Client: A tryptophan sits on a target helix lined with glutamates, and my nanobody is modelled against it. The target is a SpoOB alpha-helical domain-containing protein from Planococcus.

Target sequence: MDDRLTVAQSLRHARHDFLNELQMIKLNLDLGRTDRAQALIRTYAEAAMHQSRLSALSMPETEEWLLTAGWRFPELRLVMSCEAKRAPRELDAVLCSWLEAFAENAKEAFSDAWPYPVELHIMEADGRFSLELSGPGDWSSLILDSSQLAIGKACGSDRSKVEIHAQMEG

Starting nanobody: QVQLVESGGGLVQAEGSLRLSCLVSGDYSNAIYMGWYRQAPGKQREFVARISSGGSTEYADSVRGRFTISKDNSKKTLYLQMGSLQPEDTAVYYCRLISRYSYWGQGTQVTVSS

Backbone model:
């Protein structure tokens, strides 16, 4: 039951995504929807810039997880943004493991709401790093505490939020 | 690489007890979630119990009060103490560990006779 993607599989997925993006832009241009086509270009470029910011954090396990999550967990419609310029690199492995556990548990808990949208935001301010997930539903039943991560939860009946945070030196 | 080896399954009479063990080989320290699942013939695999690295536990309603999940970090072993067993508990029981990936054991058969 190893869900690992090979390099070749990942490259094929990326090619398909790129071709779909080009097709969406072309469709809107063919239909005379120039404003919509421009908006798509901005959206795809912004997503690529967030991936660049993620790469600059030097967290390779977490980076790989986030870049491949959409292919490994199609049940989750994961939208990632990154505004952080630094990250607690020593937490890379356990953060990646936490994300894996979240995705597997969410898949089990929310299977009747597929696809299940999750927003993921990475930020850093005043020496505090945070990775925040949010989405619909009540996440209070998700047991994802860790002896190695500081985690806050704010769970409502309609929408929930989980934040992993760390204080960084310097 | 992580490997999971279950033991402790077998045949037991109704109202009896069994203790399942799952030995983890490989990197245990980054595990966030460990658990037990079971699959009866002709049925989908179902959740039984789980324990997080922080120690929080959860149980399926069908086993709450009868089963206890625990772990021993020094032995890298996950346990499931099963009491008050009923024929409906007959299944292959799988150990699961989530770290970088989700890992499963090969399963151990539990058969509860009436």
């Amino acid at each position: 039951m190893d869900d690992r993607l090979t390099v070749a599989q990942s490259l094929r997925h990326a090619r398909h995504d790129f071709l779909n993006e080009l097709q969406m832009i072309k469709l809107n241009l063919d239909l005379g929807r120039t404003d919509r086509a421009q908006a798509l270009i901005r959206t795809y470029a912004e997503a690529a810039m967030h991936q660049s910011r993620l790469s600059a954090l030097s967290m390779p396990e977490t980076e790989e997880w986030l870049l491949t999550a959409g292919w490994r967990f199609p049940e989750l419609r994961l939208v990632m943004s990154c505004e952080a310029k630094r990250a607690p690199r020593e937490l890379d492995a356990v953060l990646c493991s936490w994300l894996e556990a979240f995705a597997e548990n969410a898949k089990e808990a929310f299977s009747d709401a597929w696809p299940y949208p999750v927003e993921l935001h990475i930020m850093e301010a005043d020496g505090r790093f945070s990775l925040e997930l949010s989405g619909p539903g009540d996440w209070s039943s998700l047991i994802l505490d860790s002896s190695q991560l500081a985690i806050g939860k704010a769970c409502g009946s309609d929408r929930s939020k989980v934040e992993i945070h760390a204080q960084m030196e310097g | 690489q992580v490997q999971l080896v279950e033991s402790g399954g077998g045949l037991v009479q109704a109202e009896g007890s069994l203790r399942l063990s799952c030995l983890v080989s490989g990197d245990y320290s980054n595990a966030i979630y460990m658990g037990w699942y079971r699959q009866a013939p002709g049925k989908q695999r179902e959740f039984v119990a789980r324990i997080s690295s922080g120690g929080s536990t959860e149980y399926a309603d069908s086993v709450r009060g009868r089963f206890t999940i625990s772990k021993d970090n020094s032995k890298k072993t996950l346990y499931l103490q099963m009491g008050s067993l009923q024929p409906e508990d007959t299944a292959v029981y799988y150990c699961r560990l989530i770290s970088r990936y989700s890992y499963w054991g090969q399963g151990t058969q539990v058969t509860v006779s009436s």

Where do they meet?

Consultant: Numbering each chain sequentially, without an antibody scheme, that tryptophan is target W98. The binder's CDR1 and CDR3 lie against its helix, and CDR2 meets the target loop from I143 to Q148. All structures and outcomes here are computed, and none has been checked by experiment. Each variant is compared with the parent sequence, the best design so far.

Client: What happens with binder substitutions G55T/Y103A?

Consultant: Predicted binding is greatly reduced, with no reliable pose. G55 in CDR2 only grazes target D145, and Y103 in CDR3 has no steady partner, so the contacts don't explain it. The loop may need glycine's flexibility.

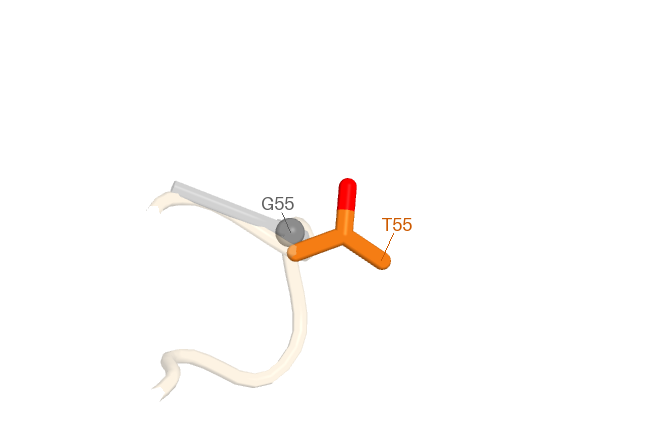
G55T, with no target residue near enough to draw; close-ups show old side chains in gray, new ones in orange and target residues in blue. Throughout, dashed lines are the polar contacts of just the one model drawn; a bond that most other predictions lack is treated as absent in the text.

Client: And S53G/Y101I/S102G?

Consultant: This ranks far worse and cannot be placed confidently. In the parent, S53 hydrogen-bonds to the backbone of target S147, Y101 rests on target D3, R4 and R72, and S102 is peripheral. Removing hydroxyls and a ring could each contribute.

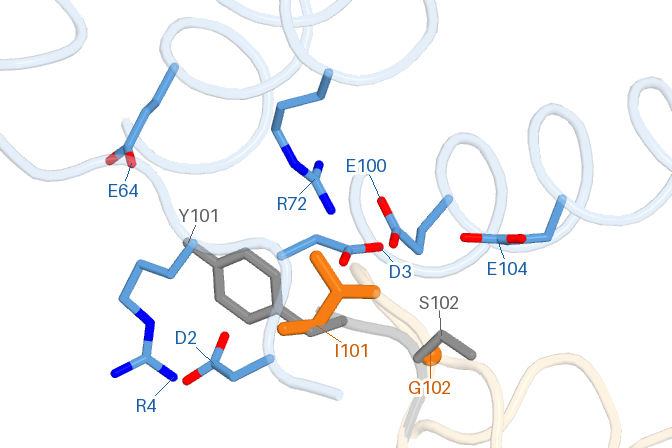
Y101I/S102G overlaid on the parent's pose, near target D3, R4, R72, E100 and E104.

Client: What about S56N/S102N?

Consultant: The modelled interface deteriorates sharply, leaving the pose uncertain. S56 hydrogen-bonds to target D145, while S102 brushes target M1, E100 and E104. Asparagine can donate hydrogen bonds too, but may be too bulky at either position.

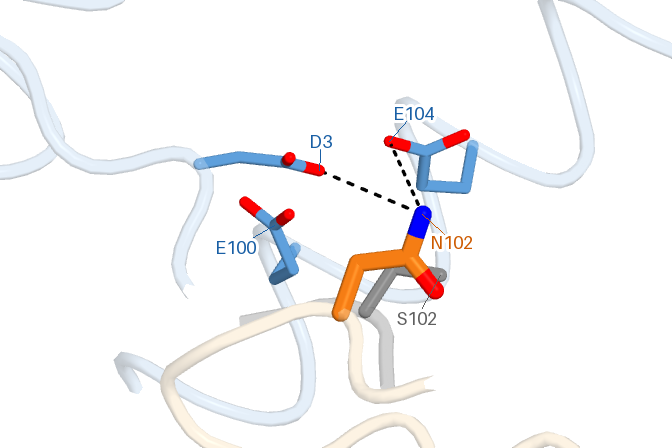
S102N beside target D3, E100 and E104.

Client: How does S53T/R100D fare?

Consultant: It is computed to be highly unfavorable, with no dependable pose. Binder R100 forms salt bridges with target E61 and E64, so aspartate would plausibly be repelled there. Threonine also adds a branch beside the target loop, and the effects cannot be separated.

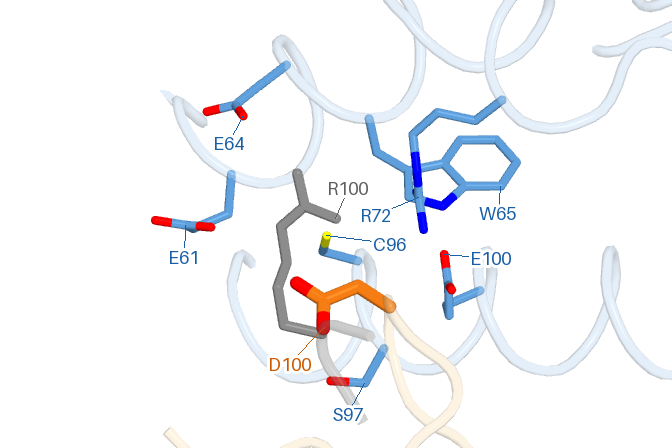
R100D overlaid on the parent's pose, with target E61, E64, R72 and S97.

Client: What does Y33Q/S99W do?

Consultant: Predicted binding is improved, and this becomes the parent sequence. In CDR3, S99 hardly reaches the target, whereas W99 lies against target A93, V94 and S97, suggesting that the ring covers a nonpolar patch. In CDR1, Q33 keeps the tyrosine's contact with target A101 but loses target N105, against which binder R50 now packs. Binder N30 leaves the helix and takes over from S29 in hydrogen-bonding to target Q148. Neither substitution can be credited alone.

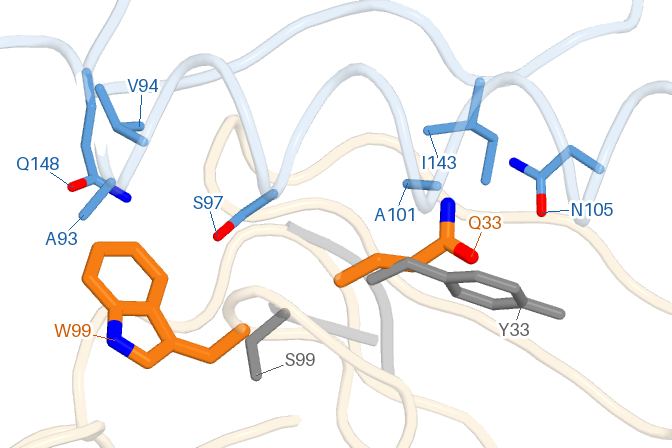
Y33Q/S99W with target A93, V94, S97, A101 and N105.

Client: And A31N/I32M?

Consultant: That ranks far below the new parent, without a trustworthy pose. A31 just skims target Q148, but I32 sits against target S97 and W98. A compact, branched side chain may fit beside that tryptophan better than flexible methionine, though A31N could also be responsible.

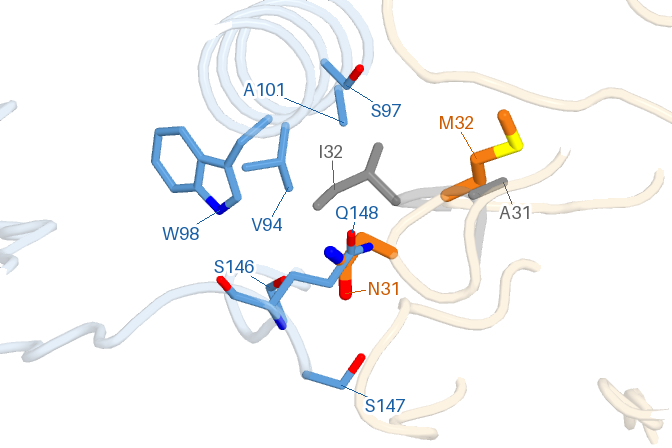
A31N/I32M overlaid on the parent's pose, near target S97, W98 and Q148.

Client: What about S53D/R100K?

Consultant: The modelled interface improves, and both substitutions carry forward. D53 keeps the serine's hydrogen bonds to target S146 and S147, adds one to Q148, and packs more closely on that loop. A carboxylate plausibly suits its hydrogen-bond donors. K100 retains the salt bridge to target E61 and the backbone hydrogen bond to target S97, while adding contact with A93. Binder I32 also reaches target S146, although W99 loses target V94 and S97.

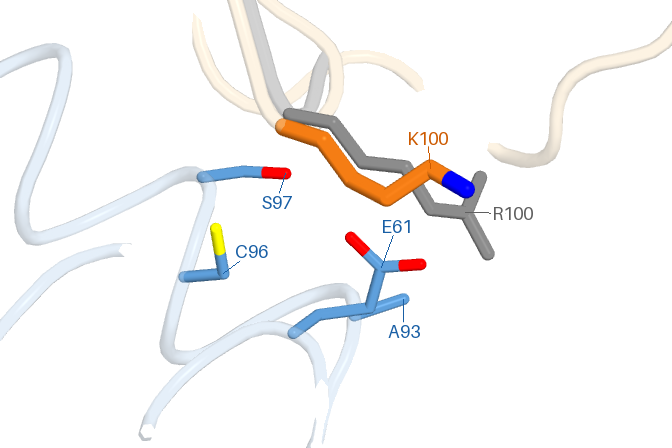
R100K with target E61, A93, C96 and S97.

Client: How about S52P/S102E?

Consultant: Predicted binding is much reduced, and no convincing pose emerges. Proline lacks the hydroxyl with which S52 can bond to target D145 and constrains the CDR2 backbone. Glutamate at binder 102 would lie near target E100 and E104, so repulsion is another candidate.

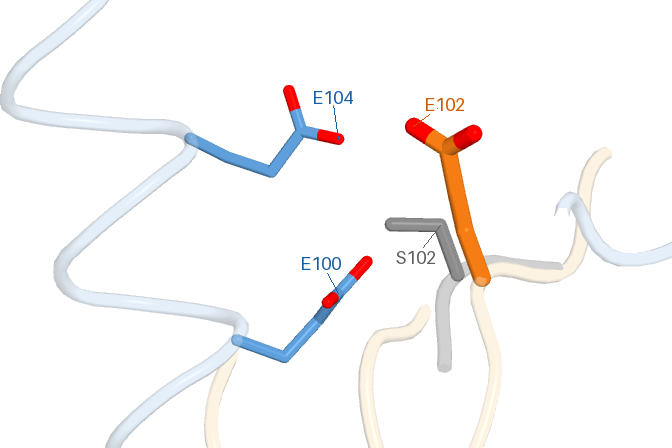
S102E overlaid on the parent's pose, beside target E100 and E104.

Client: And I32L/Q33K/Y101W?

Consultant: This is computed to be strongly unfavorable. The pose shifts, and binder W101 adds contacts with target E64 and W65 and a hydrogen bond to E61. However, L32 loses target S146, K33 loses target A101, and binder N30 lets go of target Q148. The gains around the larger ring apparently fail to offset a loosened CDR1.

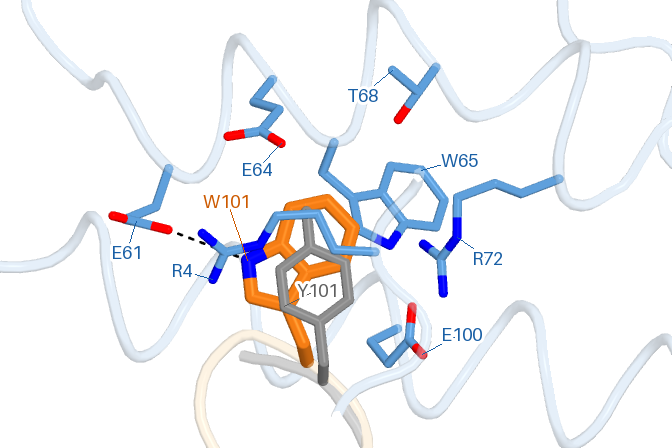
Y101W among target R4, E61, E64, W65 and R72.

Client: What comes of I32M/G54D/Y103F?

Consultant: It ranks far worse, with no credible placement. Methionine again replaces the isoleucine against target W98. G54 lightly touches the target loop near D145, where aspartate could bring crowding and repulsion. Y103 only brushes target D2, so its contacts explain little.

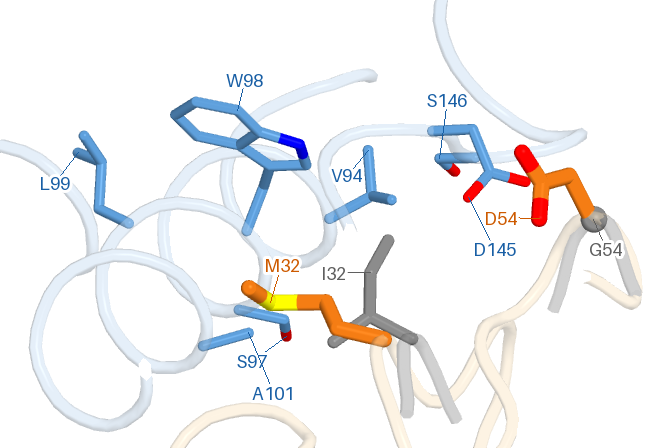
I32M/G54D overlaid on the parent's pose, near target W98, D145 and S146.

Client: What about I98L/K100R?

Consultant: Predicted binding is reduced. Binder L98 still touches target E100 and A101 but loses the isoleucine's contact with S97, and binder N30 packs less against target Q148. R100 keeps the same partners as lysine, which points tentatively to the shape of the side chain at binder 98.

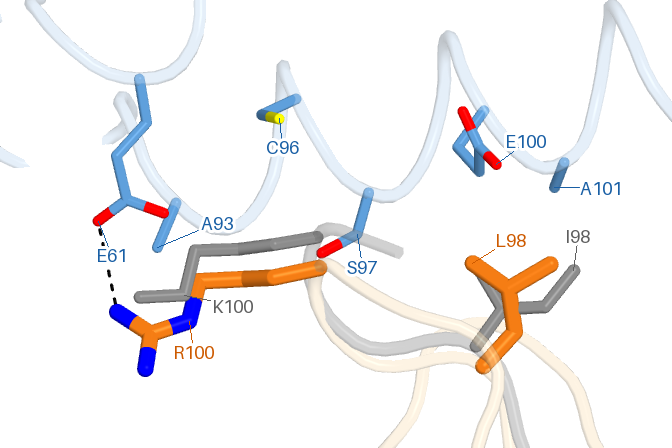
I98L/K100R with target E61, A93, S97, E100 and A101.

Client: And E58D/R96K/Y103K?

Consultant: This ranks better and becomes the parent sequence. D58 rests on target I143, as glutamate does. K96 keeps the salt bridge to target E104 but gives up the one to E108, and K103 only skims target M1 and D2. The visible gains lie elsewhere: binder Q33 hydrogen-bonds to target N105, W99 regains target V94, and Y101 reaches target C96. The shorter side chains may let the loops settle, but no single substitution is isolated.

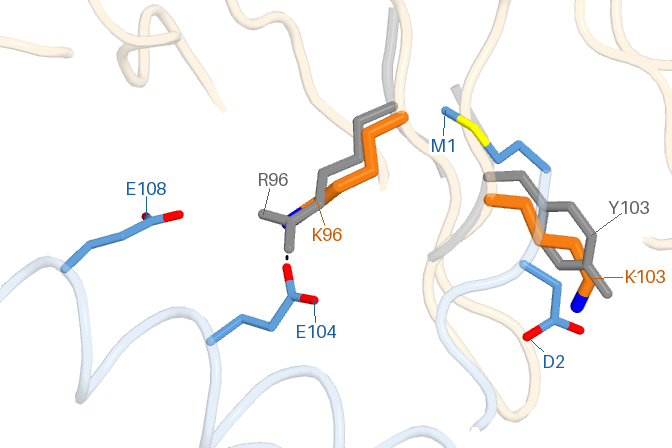
R96K/Y103K with target M1, D2, E104 and E108.

Client: How does I32L/K100Q compare?

Consultant: The modelled interface deteriorates. L32 again loses target S146. Neutral Q100 preserves the packing and backbone hydrogen bond but cannot form the salt bridge to target E61. A new bridge from binder K103 to target D2 seems not to compensate.

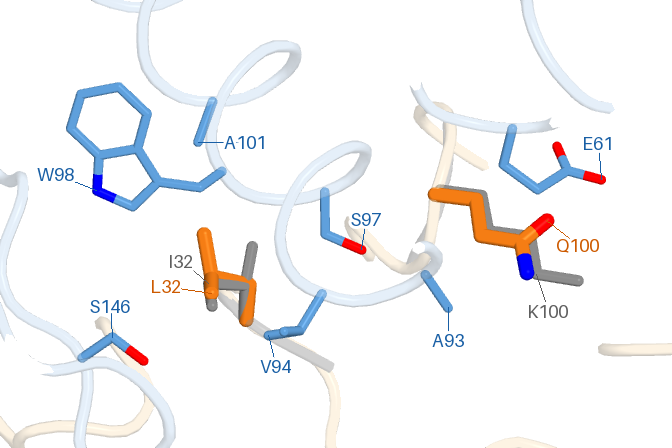
I32L/K100Q with target E61, A93, S97, W98 and S146.

Client: What does S52A/Y101L do?

Consultant: It is computed to be unfavorable. A52 trades the hydrogen bond to target D145 for contact with I143. L101 keeps target R4 but loses W65, R72 and C96, probably because leucine spans less than tyrosine. Binder W99 also comes away from target A93 and V94.

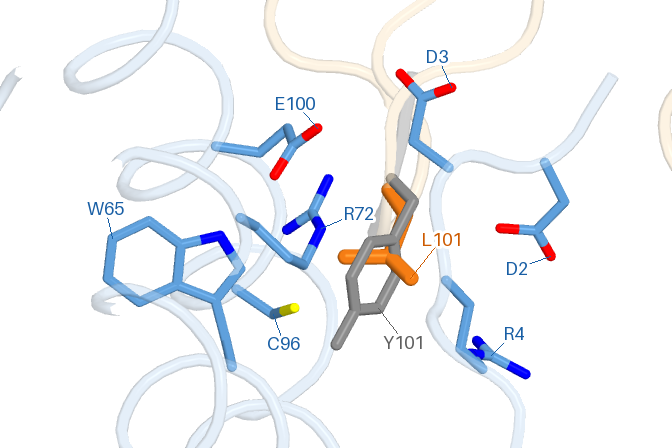
Y101L with target R4, W65, R72 and C96.

Client: And Y101R/K103M?

Consultant: Predicted binding is essentially unchanged, so the parent stays. Binder R101 keeps target R4 and W65, loses packing on R72 and C96, and forms a salt bridge with E64, though it sits near the positive charges of R4 and R72. M103 packs against target M1 and D2. Gains and losses may cancel, and a ring at binder 101 appears not to be essential.

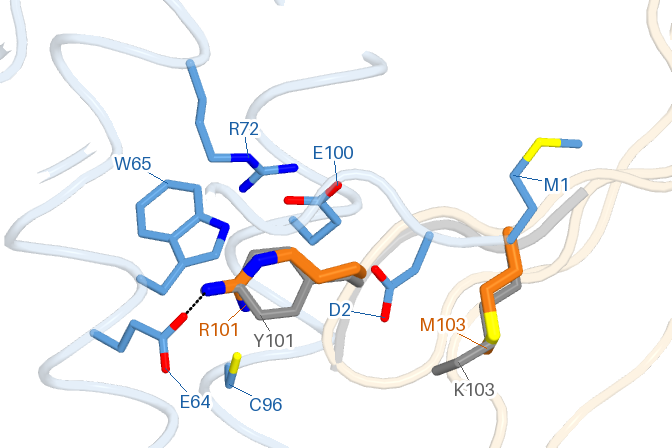
Y101R/K103M with target M1, D2, E64, W65 and R72.

Client: What about I32H/K100Y?

Consultant: The modelled interface deteriorates badly. H32 exchanges target S146 for A101 and L144, while Y100 adds target C96 but forfeits the salt bridge to E61. Binder N30 moves from target Q148 to A93 and V94, which W99 vacates. The new rings seem to rearrange the interface at the expense of its polar anchors.

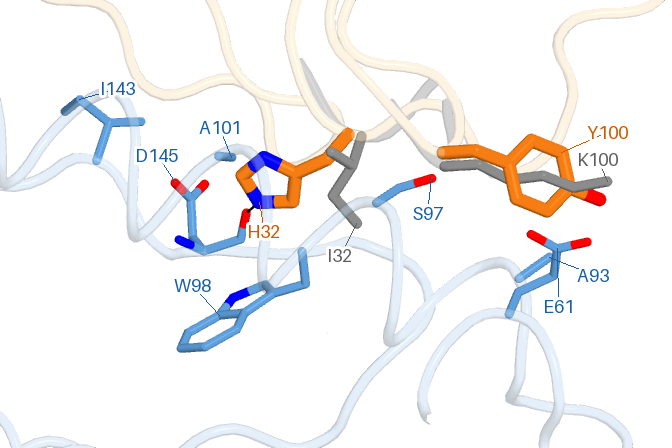
I32H/K100Y with target E61, A93, S97, W98 and A101.

Client: And Q33N/D53S?

Consultant: It ranks far worse, and its pose is unresolved. Asparagine may be too short to reproduce Q33's hydrogen bond to target N105, and serine may miss D53's bond to target Q148. Earlier parents dock with S53, which casts suspicion on Q33N or the combination.

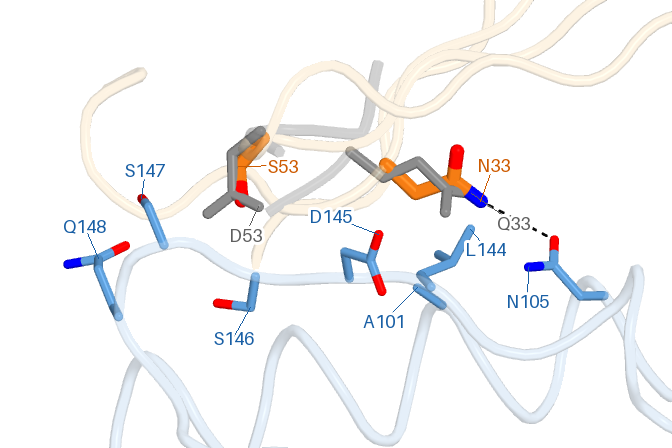
Q33N/D53S with target A101, N105, S146, S147 and Q148.

Client: Which design is best overall?

Consultant: The one carrying Y33Q/S53D/E58D/R96K/S99W/R100K/Y103K. It ranks far better than the start, with a confidently predicted interface.

Its sequence: QVQLVESGGGLVQAEGSLRLSCLVSGDYSNAIQMGWYRQAPGKQREFVARISDGGSTDYADSVRGRFTISKDNSKKTLYLQMGSLQPEDTAVYYCKLIWKYSKWGQGTQVTVSS

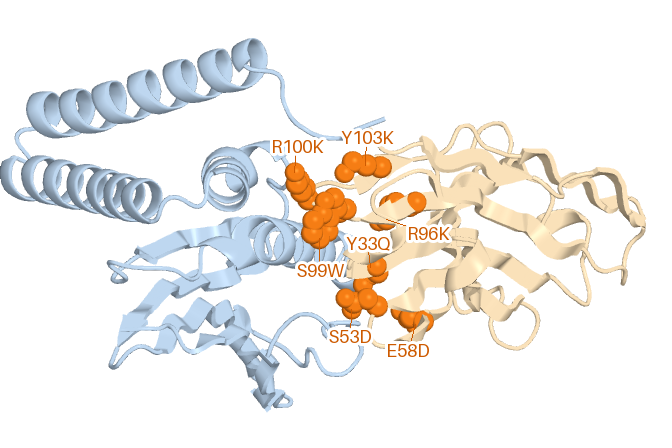
The final complex, with the target pale blue, the binder pale orange and side chains that differ from the start as orange spheres.

Client: So what does this target want from a binder?

Consultant: The predictions favor positive charges facing its acidic residues: binder K100 at target E61, K96 at E104 and R50 at E108. Along the central helix, they favor isoleucine at binder 32 and 98, tryptophan at 99 over target A93 and V94, and glutamine at 33 reaching target N105. Binder 101 suits tyrosine, or perhaps arginine, against target R4 and W65. The target loop is best matched by small polar side chains, with binder S52 and S56 at D145, and D53 at S146 to Q148.

They disfavor losing the positive charge at binder 100, replacing I32 or S52, enlarging G54 or G55, and placing an acid at binder 102, where serine hydrogen-bonds to target E100 and E104. Every variant combines substitutions, so these preferences for individual positions remain inferences.